# Designing a minibinder for a bacterial four-helix bundle protein

The target is a bacterial four-helix bundle protein.

Target sequence: MSESLVYKKAFHFSIDIVNFYKTLLKDKKEYILSKQLLRCGTSVGANIKEALDAQSKPDFLSKMNIALKEASEVEYWLDLLKSIDYLDEKLYRDLMSQCIELNRMLSAIVKTVKCQVKQIKDFS

Starting binder sequence: FTRSEAEKMISLALLEYLIETGDLSPEDKKALVDAYKKFASSDDDEELAKEIFRLIEKFLKASR

The two are predicted to dock like this:
Amino acid sequence: MSESLVYKKAFHFSIDIVNFYKTLLKDKKEYILSKQLLRCGTSVGANIKEALDAQSKPDFLSKMNIALKEASEVEYWLDLLKSIDYLDEKLYRDLMSQCIELNRMLSAIVKTVKCQVKQIKDFS
Amino acid sequence: FTRSEAEKMISLALLEYLIETGDLSPEDKKALVDAYKKFASSDDDEELAKEIFRLIEKFLKASR
Repeated sequence: MSESLVYKKAFHFSIDIVNFYKTLLKDKKEYILSKQLLRCGTSVGANIKEALDAQSKPDFLSKMNIALKEASEVEYWLDLLKSIDYLDEKLYRDLMSQCIELNRMLSAIVKTVKCQVKQIKDFS
Repeated sequence: FTRSEAEKMISLALLEYLIETGDLSPEDKKALVDAYKKFASSDDDEELAKEIFRLIEKFLKASR
């Protein structure tokens, strides 16, 4: 069974987001902002999964673009939660580094798919 | 459009990412470029796809 590396990383990230969400509920009694983070944080992997099952290249590209948008939104919520002291420095660095990596990988996928509709890339 | 085609596009994108952004030796860069060209020109080659997946995984781990 083959599985995309970007999906593997996004699924691991989703697990970490869920675990952080649980700490916001239990330890901070925060129920509103935490749901926003949970939605976008788990949607990255969900949209990558949908892209893997796409019926066309445009559908694939559309789902990857949505995943990229969700990853960008996660950055906003992590910054906000860190700024109001609901997210400690160590966990912030870990979650943000995963999110930035996903963003860079998804950006590369979107760029490459757009280019490959036209031609094989020439590396000079 | 199939699952294997989607996975192939992801792998080609990740190879390009590693080639363009990786801090690679000339030998490693050549190996990734050769893999990209071979995979890009292949057609429904499941064994090559597995080889490419392992190659990408190796270099993504090394870049951490």

Every structure and outcome here is a computational prediction, not a measurement.

## Helix 1 and its neighbours on helix 3

Problem 1. With the starting binder as the template, do Y17P and I19M together weaken or strengthen predicted binding?

Solution. They weaken it greatly. In the template's helix 1, Y17 rests against target R104 and A108, and I19 against target F123. The variant has no reliable placement on the target. Proline probably disrupts the helix, though this trial cannot separate the substitutions.

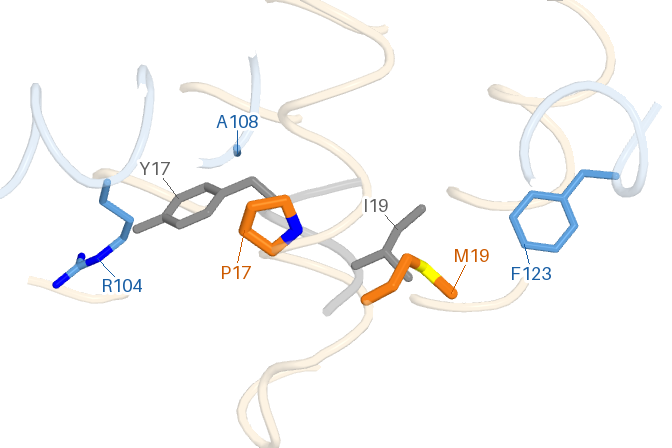
Y17P and I19M, with old side chains in gray, new ones in orange, and target R104, A108 and F123 in blue. Here and below, any dashes link polar atoms that lie close in one sampled model; the text goes by what most predictions agree on, which may be fewer bonds.

Problem 2. Claim: E16K with E57D makes a better predicted binder than the template. Agree or disagree?

Solution. Disagree; it is about equal, so the template stays. Binder position 16 loses its contact with target F123 and its salt bridge to K121. On helix 3, position 57 keeps target L5 but loses its bridge to K8. Neither charge pair seems essential.

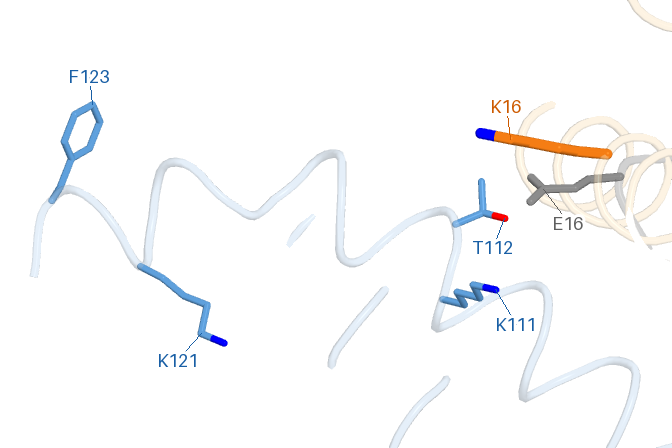
E16K beside target K111, T112, K121 and F123.

Problem 3. Make a call on L12K with E16V: keep, cut or indifferent?

Solution. Indifferent; predicted binding is flat and the template stands. Binder K12 only grazes target Q116, while V16 gives up target K121 and F123. Again, those contacts look dispensable.

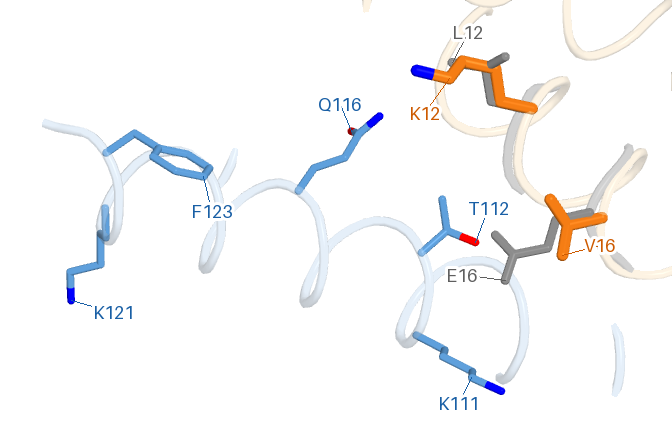
E16V and L12K near target Q116, K121 and F123.

Problem 4. Do R3Y, I19R and E57D loosen or tighten the binder's modelled grip?

Solution. They loosen it. In the template, R3 forms a salt bridge with target D53, I19 touches target F123, and E57 pairs with target K8. The variant's position is uncertain, so its contacts cannot explain the loss.

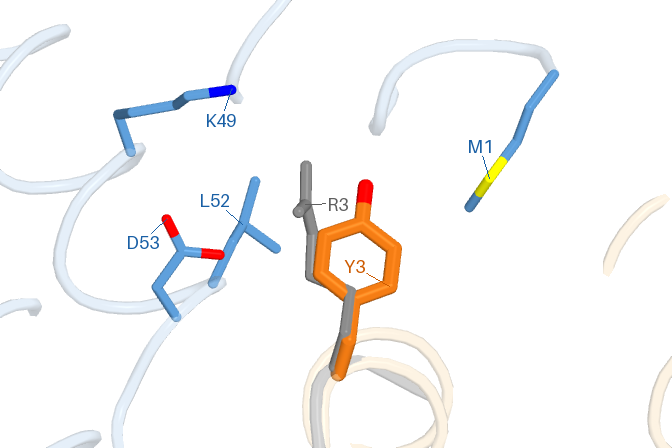
R3Y beside target K49, L52 and D53.

## The N-terminus and the face of helix 1

Problem 5. How does a variant with F1S, A6E and E7N compare with the template in predicted affinity?

Solution. It falls far short. Binder F1 originally lies along target A54 to K57 and F60, A6 meets target L52 and F60, and E7 hydrogen-bonds to target S2. No convincing complex emerges for the variant. Removing a ring and putting a charge against this hydrophobic patch could both contribute.

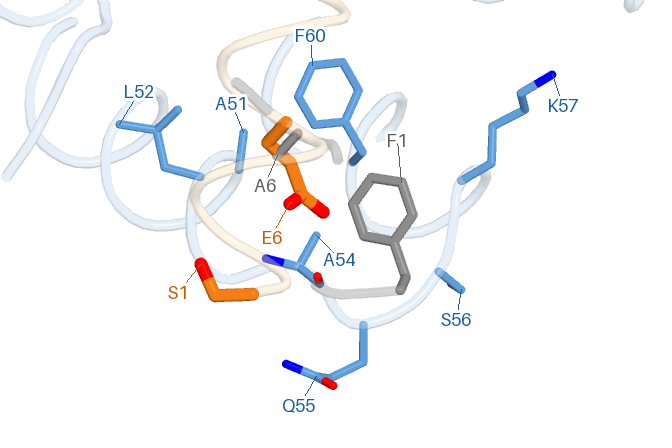
A6E and F1S near target L52, Q55, K57 and F60.

Problem 6. Do A13H and L60Q weaken or strengthen computed binding?

Solution. They weaken it sharply. The template's small A13 fits against target I109 and T112, and its L60 touches target L5. The variant cannot be placed with confidence. Histidine may be too bulky, and glutamine may suit a hydrophobic neighbour poorly.

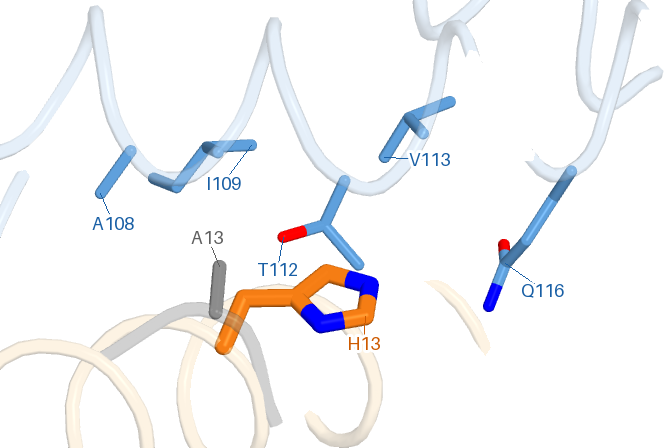
A13H facing target A108, I109, T112 and V113.

Problem 7. Claim: R3A, I10L and L60F together improve predicted binding. Agree or disagree?

Solution. Disagree; the variant is expected to bind worse. Binder I10 nestles among target V6, F60, M64 and I109, while R3 pairs with target D53 and L60 meets target L5. Leucine's different branching might fit position 10 poorly, but without a dependable structure the cause stays open.

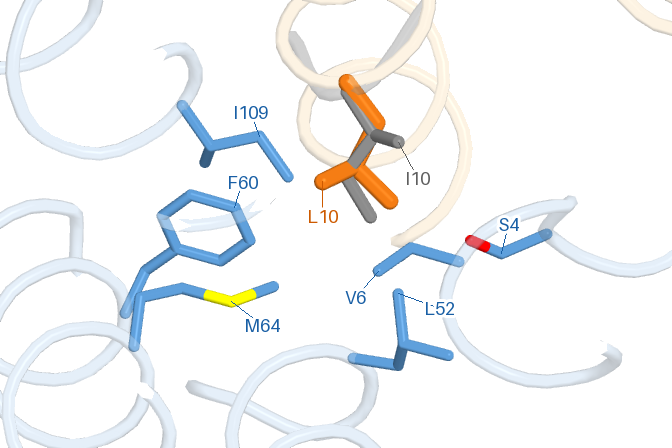
I10L among target V6, F60, M64 and I109.

Problem 8. What is your call on F1M, Y17D and E57D: keep, cut or indifferent?

Solution. Keep; predicted binding improves, and this becomes the template. Binder M1 retains the contact with target F60 and makes a backbone-to-backbone hydrogen bond with Q55. Where tyrosine only leaned on target R104, binder D17 forms a salt bridge, and nearby T21 adds a hydrogen bond to the same arginine. Binder D57 pairs with target K9 instead of K8, although it approaches the like-charged E101.

The new pairing with target R104 is a plausible source of the gain, but no substitution is tested alone.

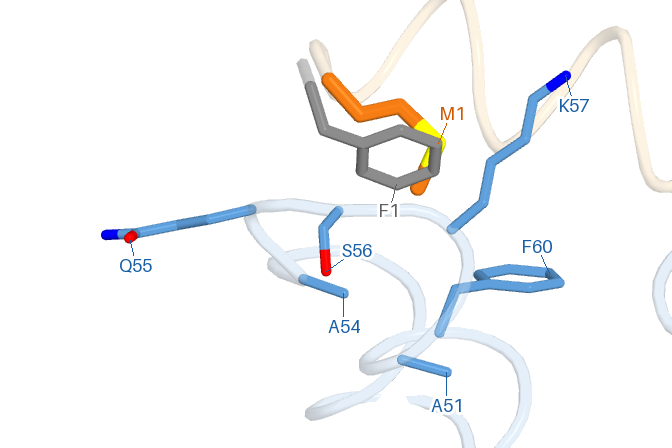
F1M beside target A54, Q55, S56, K57 and F60.

Problem 9. Would you expect M1A with E20D to weaken or strengthen the modelled grip?

Solution. The pair weakens it. Binder A1 loses methionine's contacts with target Q55 and F60, and D20 loses glutamate's salt bridge to target K111. Both side chains are shorter, so lost reach may be the cause.

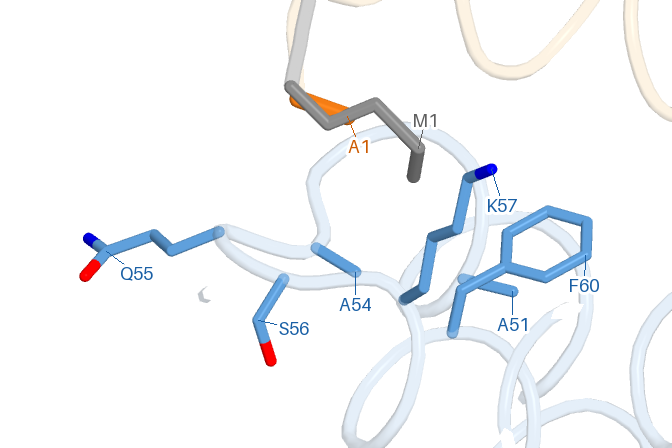
M1A near target Q55 and F60.

## Where helices 1 and 3 meet the target

Problem 10. How does the predicted affinity of the I10T, L14Y, F53L variant compare with the template's?

Solution. It falls short. Binder T10 keeps target F60 and I109 but loses V6 and M64. Binder Y14 keeps target M105 and trades I109 for L5. Binder L53 retains target E3 but drops L5 and K8. A smaller, more polar residue at position 10 probably fills the hydrophobic patch less well, though the other changes may share the blame.

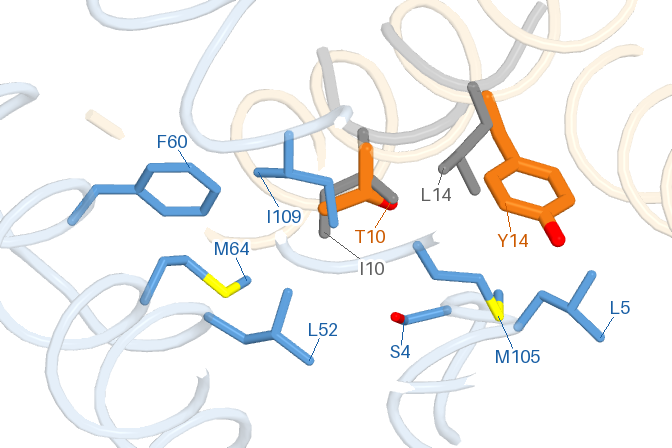
I10T and L14Y near target L5, F60, M64, M105 and I109.

Problem 11. Do F53A and R64Q weaken or strengthen predicted binding?

Solution. They strengthen it greatly, and both enter the template. Binder F53 lay against target E3, L5 and K8, whereas A53 just brushes L5. At the binder's C-terminus, R64 had no stable partner, but Q64 touches and hydrogen-bonds to target E101. Removing the ring may relieve crowding, or the new bond may help; this trial cannot tell which.

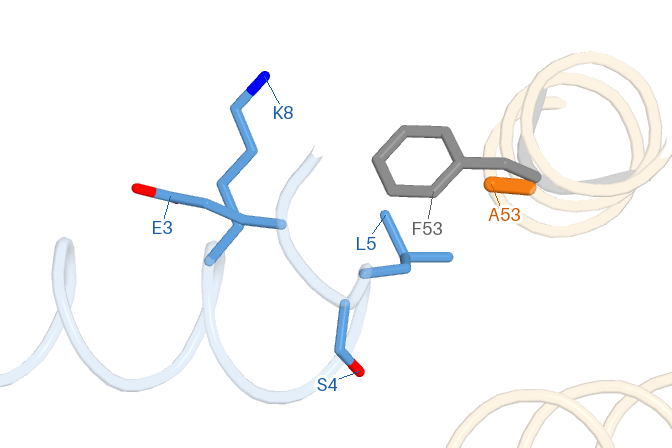
F53A beside target E3, S4, L5 and K8.

## The first turns of helix 1

Problem 12. Claim: the R3W, E20K variant is a better computed binder than the template. Agree or disagree?

Solution. Disagree; it is roughly equal and is not carried forward. Binder W3 lies against target S2, L52 and D53, giving up arginine's bridge to D53 but also its closeness to the positive target K49. These effects may cancel. Binder E20 only skims target K111 in this template, so K20, with no lasting contact, loses little.

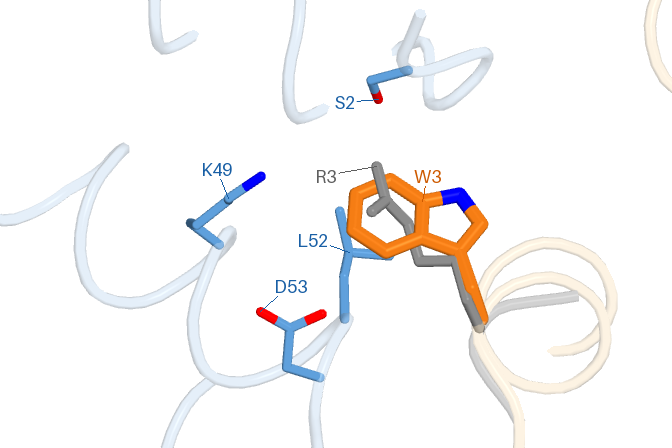
R3W beside target S2, K49, L52 and D53.

Problem 13. Keep, cut or indifferent: M9W with E46D?

Solution. Cut; predicted binding worsens. Binder W9 keeps target K57 and V113 but exchanges F60 for K118, while binder D46 makes only a glancing contact with the target's M1. The binder's own M1 loses target A54, and its A6 loses target L52. The large ring may displace this end of the helix.

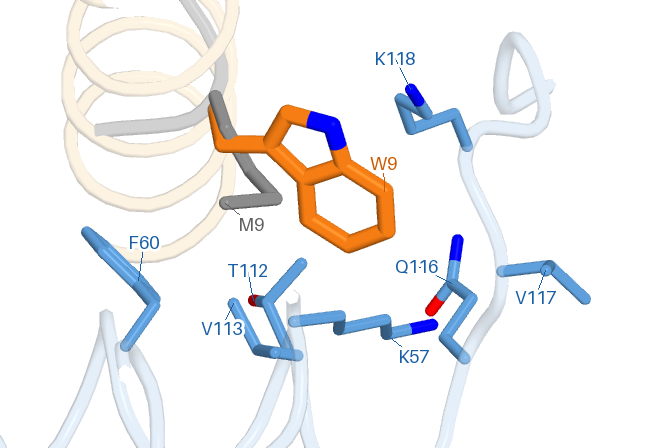
M9W among target K57, F60, V113 and K118.

Problem 14. Do A6L and K61N loosen or tighten the expected grip?

Solution. They loosen it. Binder L6 touches target L52 and F60 as alanine did, but binder M1 loses target A54, S56 and F60. Binder N61 removes a positive charge near target K9 and only faintly contacts K9 and E101. That should be harmless, which suggests that leucine crowds out the N-terminus.

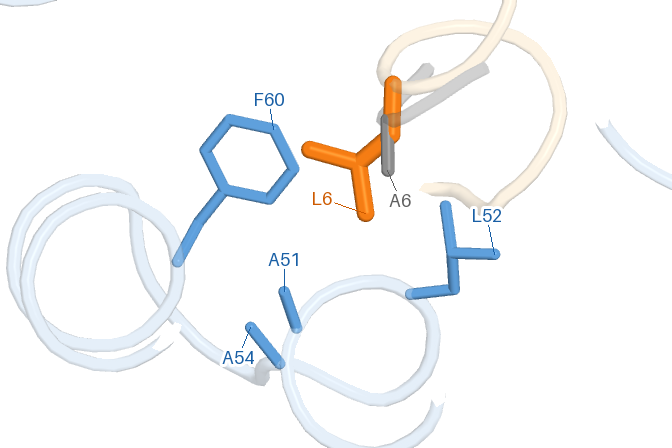
A6L facing target A51, L52, A54 and F60.

Problem 15. How does R3E with T21D compare with the template in modelled affinity?

Solution. It outperforms the template and replaces it. Binder E3 hydrogen-bonds to target S2 and ends the like-charge approach to target K49, although its former salt-bridge partner, target D53, is now a like-charged neighbour. Binder D21 turns a hydrogen bond with target R104 into a salt bridge, and binder E16 gains a hydrogen bond to target T112. Extra negative charge beside R104 may help, but the credit belongs to the pair.

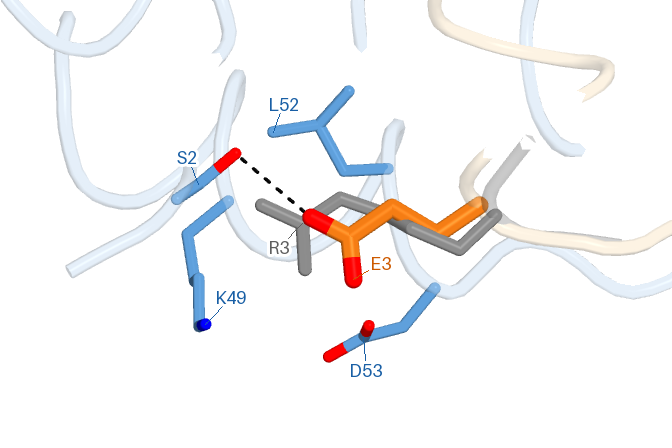
R3E near target S2, K49, L52 and D53.

Problem 16. Do M9H and A13S weaken or strengthen predicted binding?

Solution. They weaken it severely. In the template, M9 covers target K57, F60 and V113, and A13 meets target I109 and T112. The variant finds no trustworthy binding position. Both substitutions add polarity to a largely hydrophobic face, which probably makes it costlier to bury.

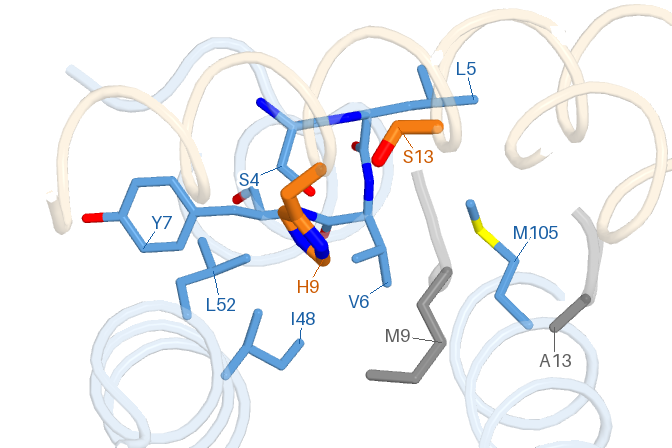
M9H and A13S laid onto the earlier design's pose, with target L5, V6, L52 and M105.

Problem 17. Claim: M9I with K30Q is predicted to bind better than the template. Agree or disagree?

Solution. Disagree; it is about level, and the template stays. Binder I9 keeps target F60 while losing K57 and V113. Position 30, on helix 2, has no lasting target contact before or after. Compared with the tryptophan and histidine trials, this suggests that position 9 suits a medium-sized aliphatic side chain that reaches F60.

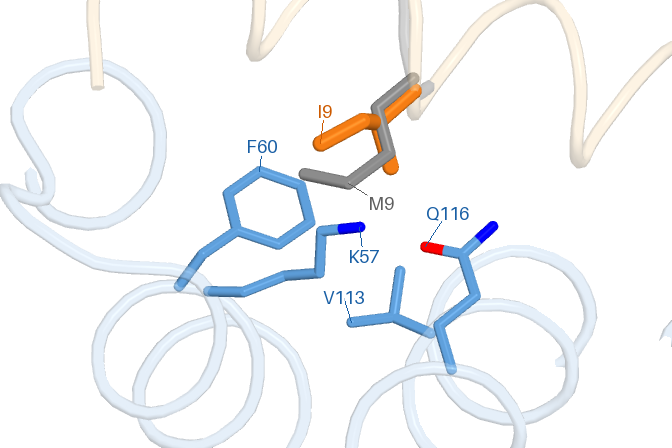
M9I beside target K57, F60, V113 and Q116.

## The whole interface

The best design comes from trial 15. It carries F1M, R3E, Y17D, T21D, F53A, E57D and R64Q, and is predicted to bind far better than the starting binder.

Final sequence: MTESEAEKMISLALLEDLIEDGDLSPEDKKALVDAYKKFASSDDDEELAKEIARLIDKFLKASQ

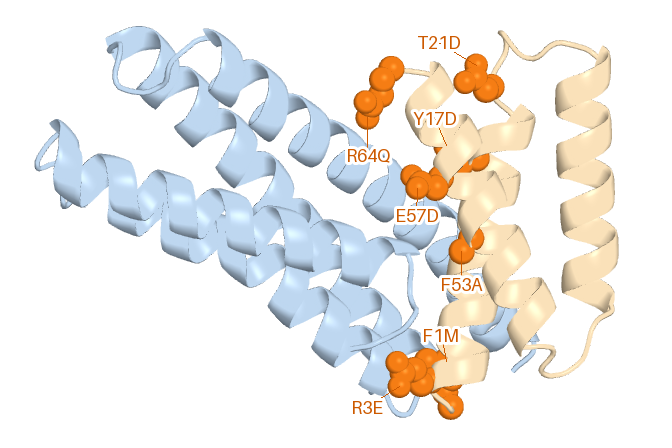
The final complex, with the target in pale blue, the binder in pale orange, and side chains that differ from the start as orange spheres.

The predictions favor a closely fitted hydrophobic face on helix 1, set against target L52, F60, M64, M105 and I109. On the binder, that means alanine at 6 and 13, methionine or isoleucine at 9, isoleucine at 10 and leucine at 14, with methionine at 1 reaching target Q55 and F60.

Around this core, they favor aspartates at binder positions 17 and 21 for target R104, glutamate at 3 near target S2, and alanine at 53 combined with glutamine at 64. Binder E20 and D57 pair with target K111 and K9, though their individual value is unclear, and position 16 tolerates change.

The predictions disfavor variants with proline within helix 1, bulky or polar residues at 6, 9 and 13, or shorter side chains at 1 and 10. Because every trial combines substitutions, each of these preferences remains an inference.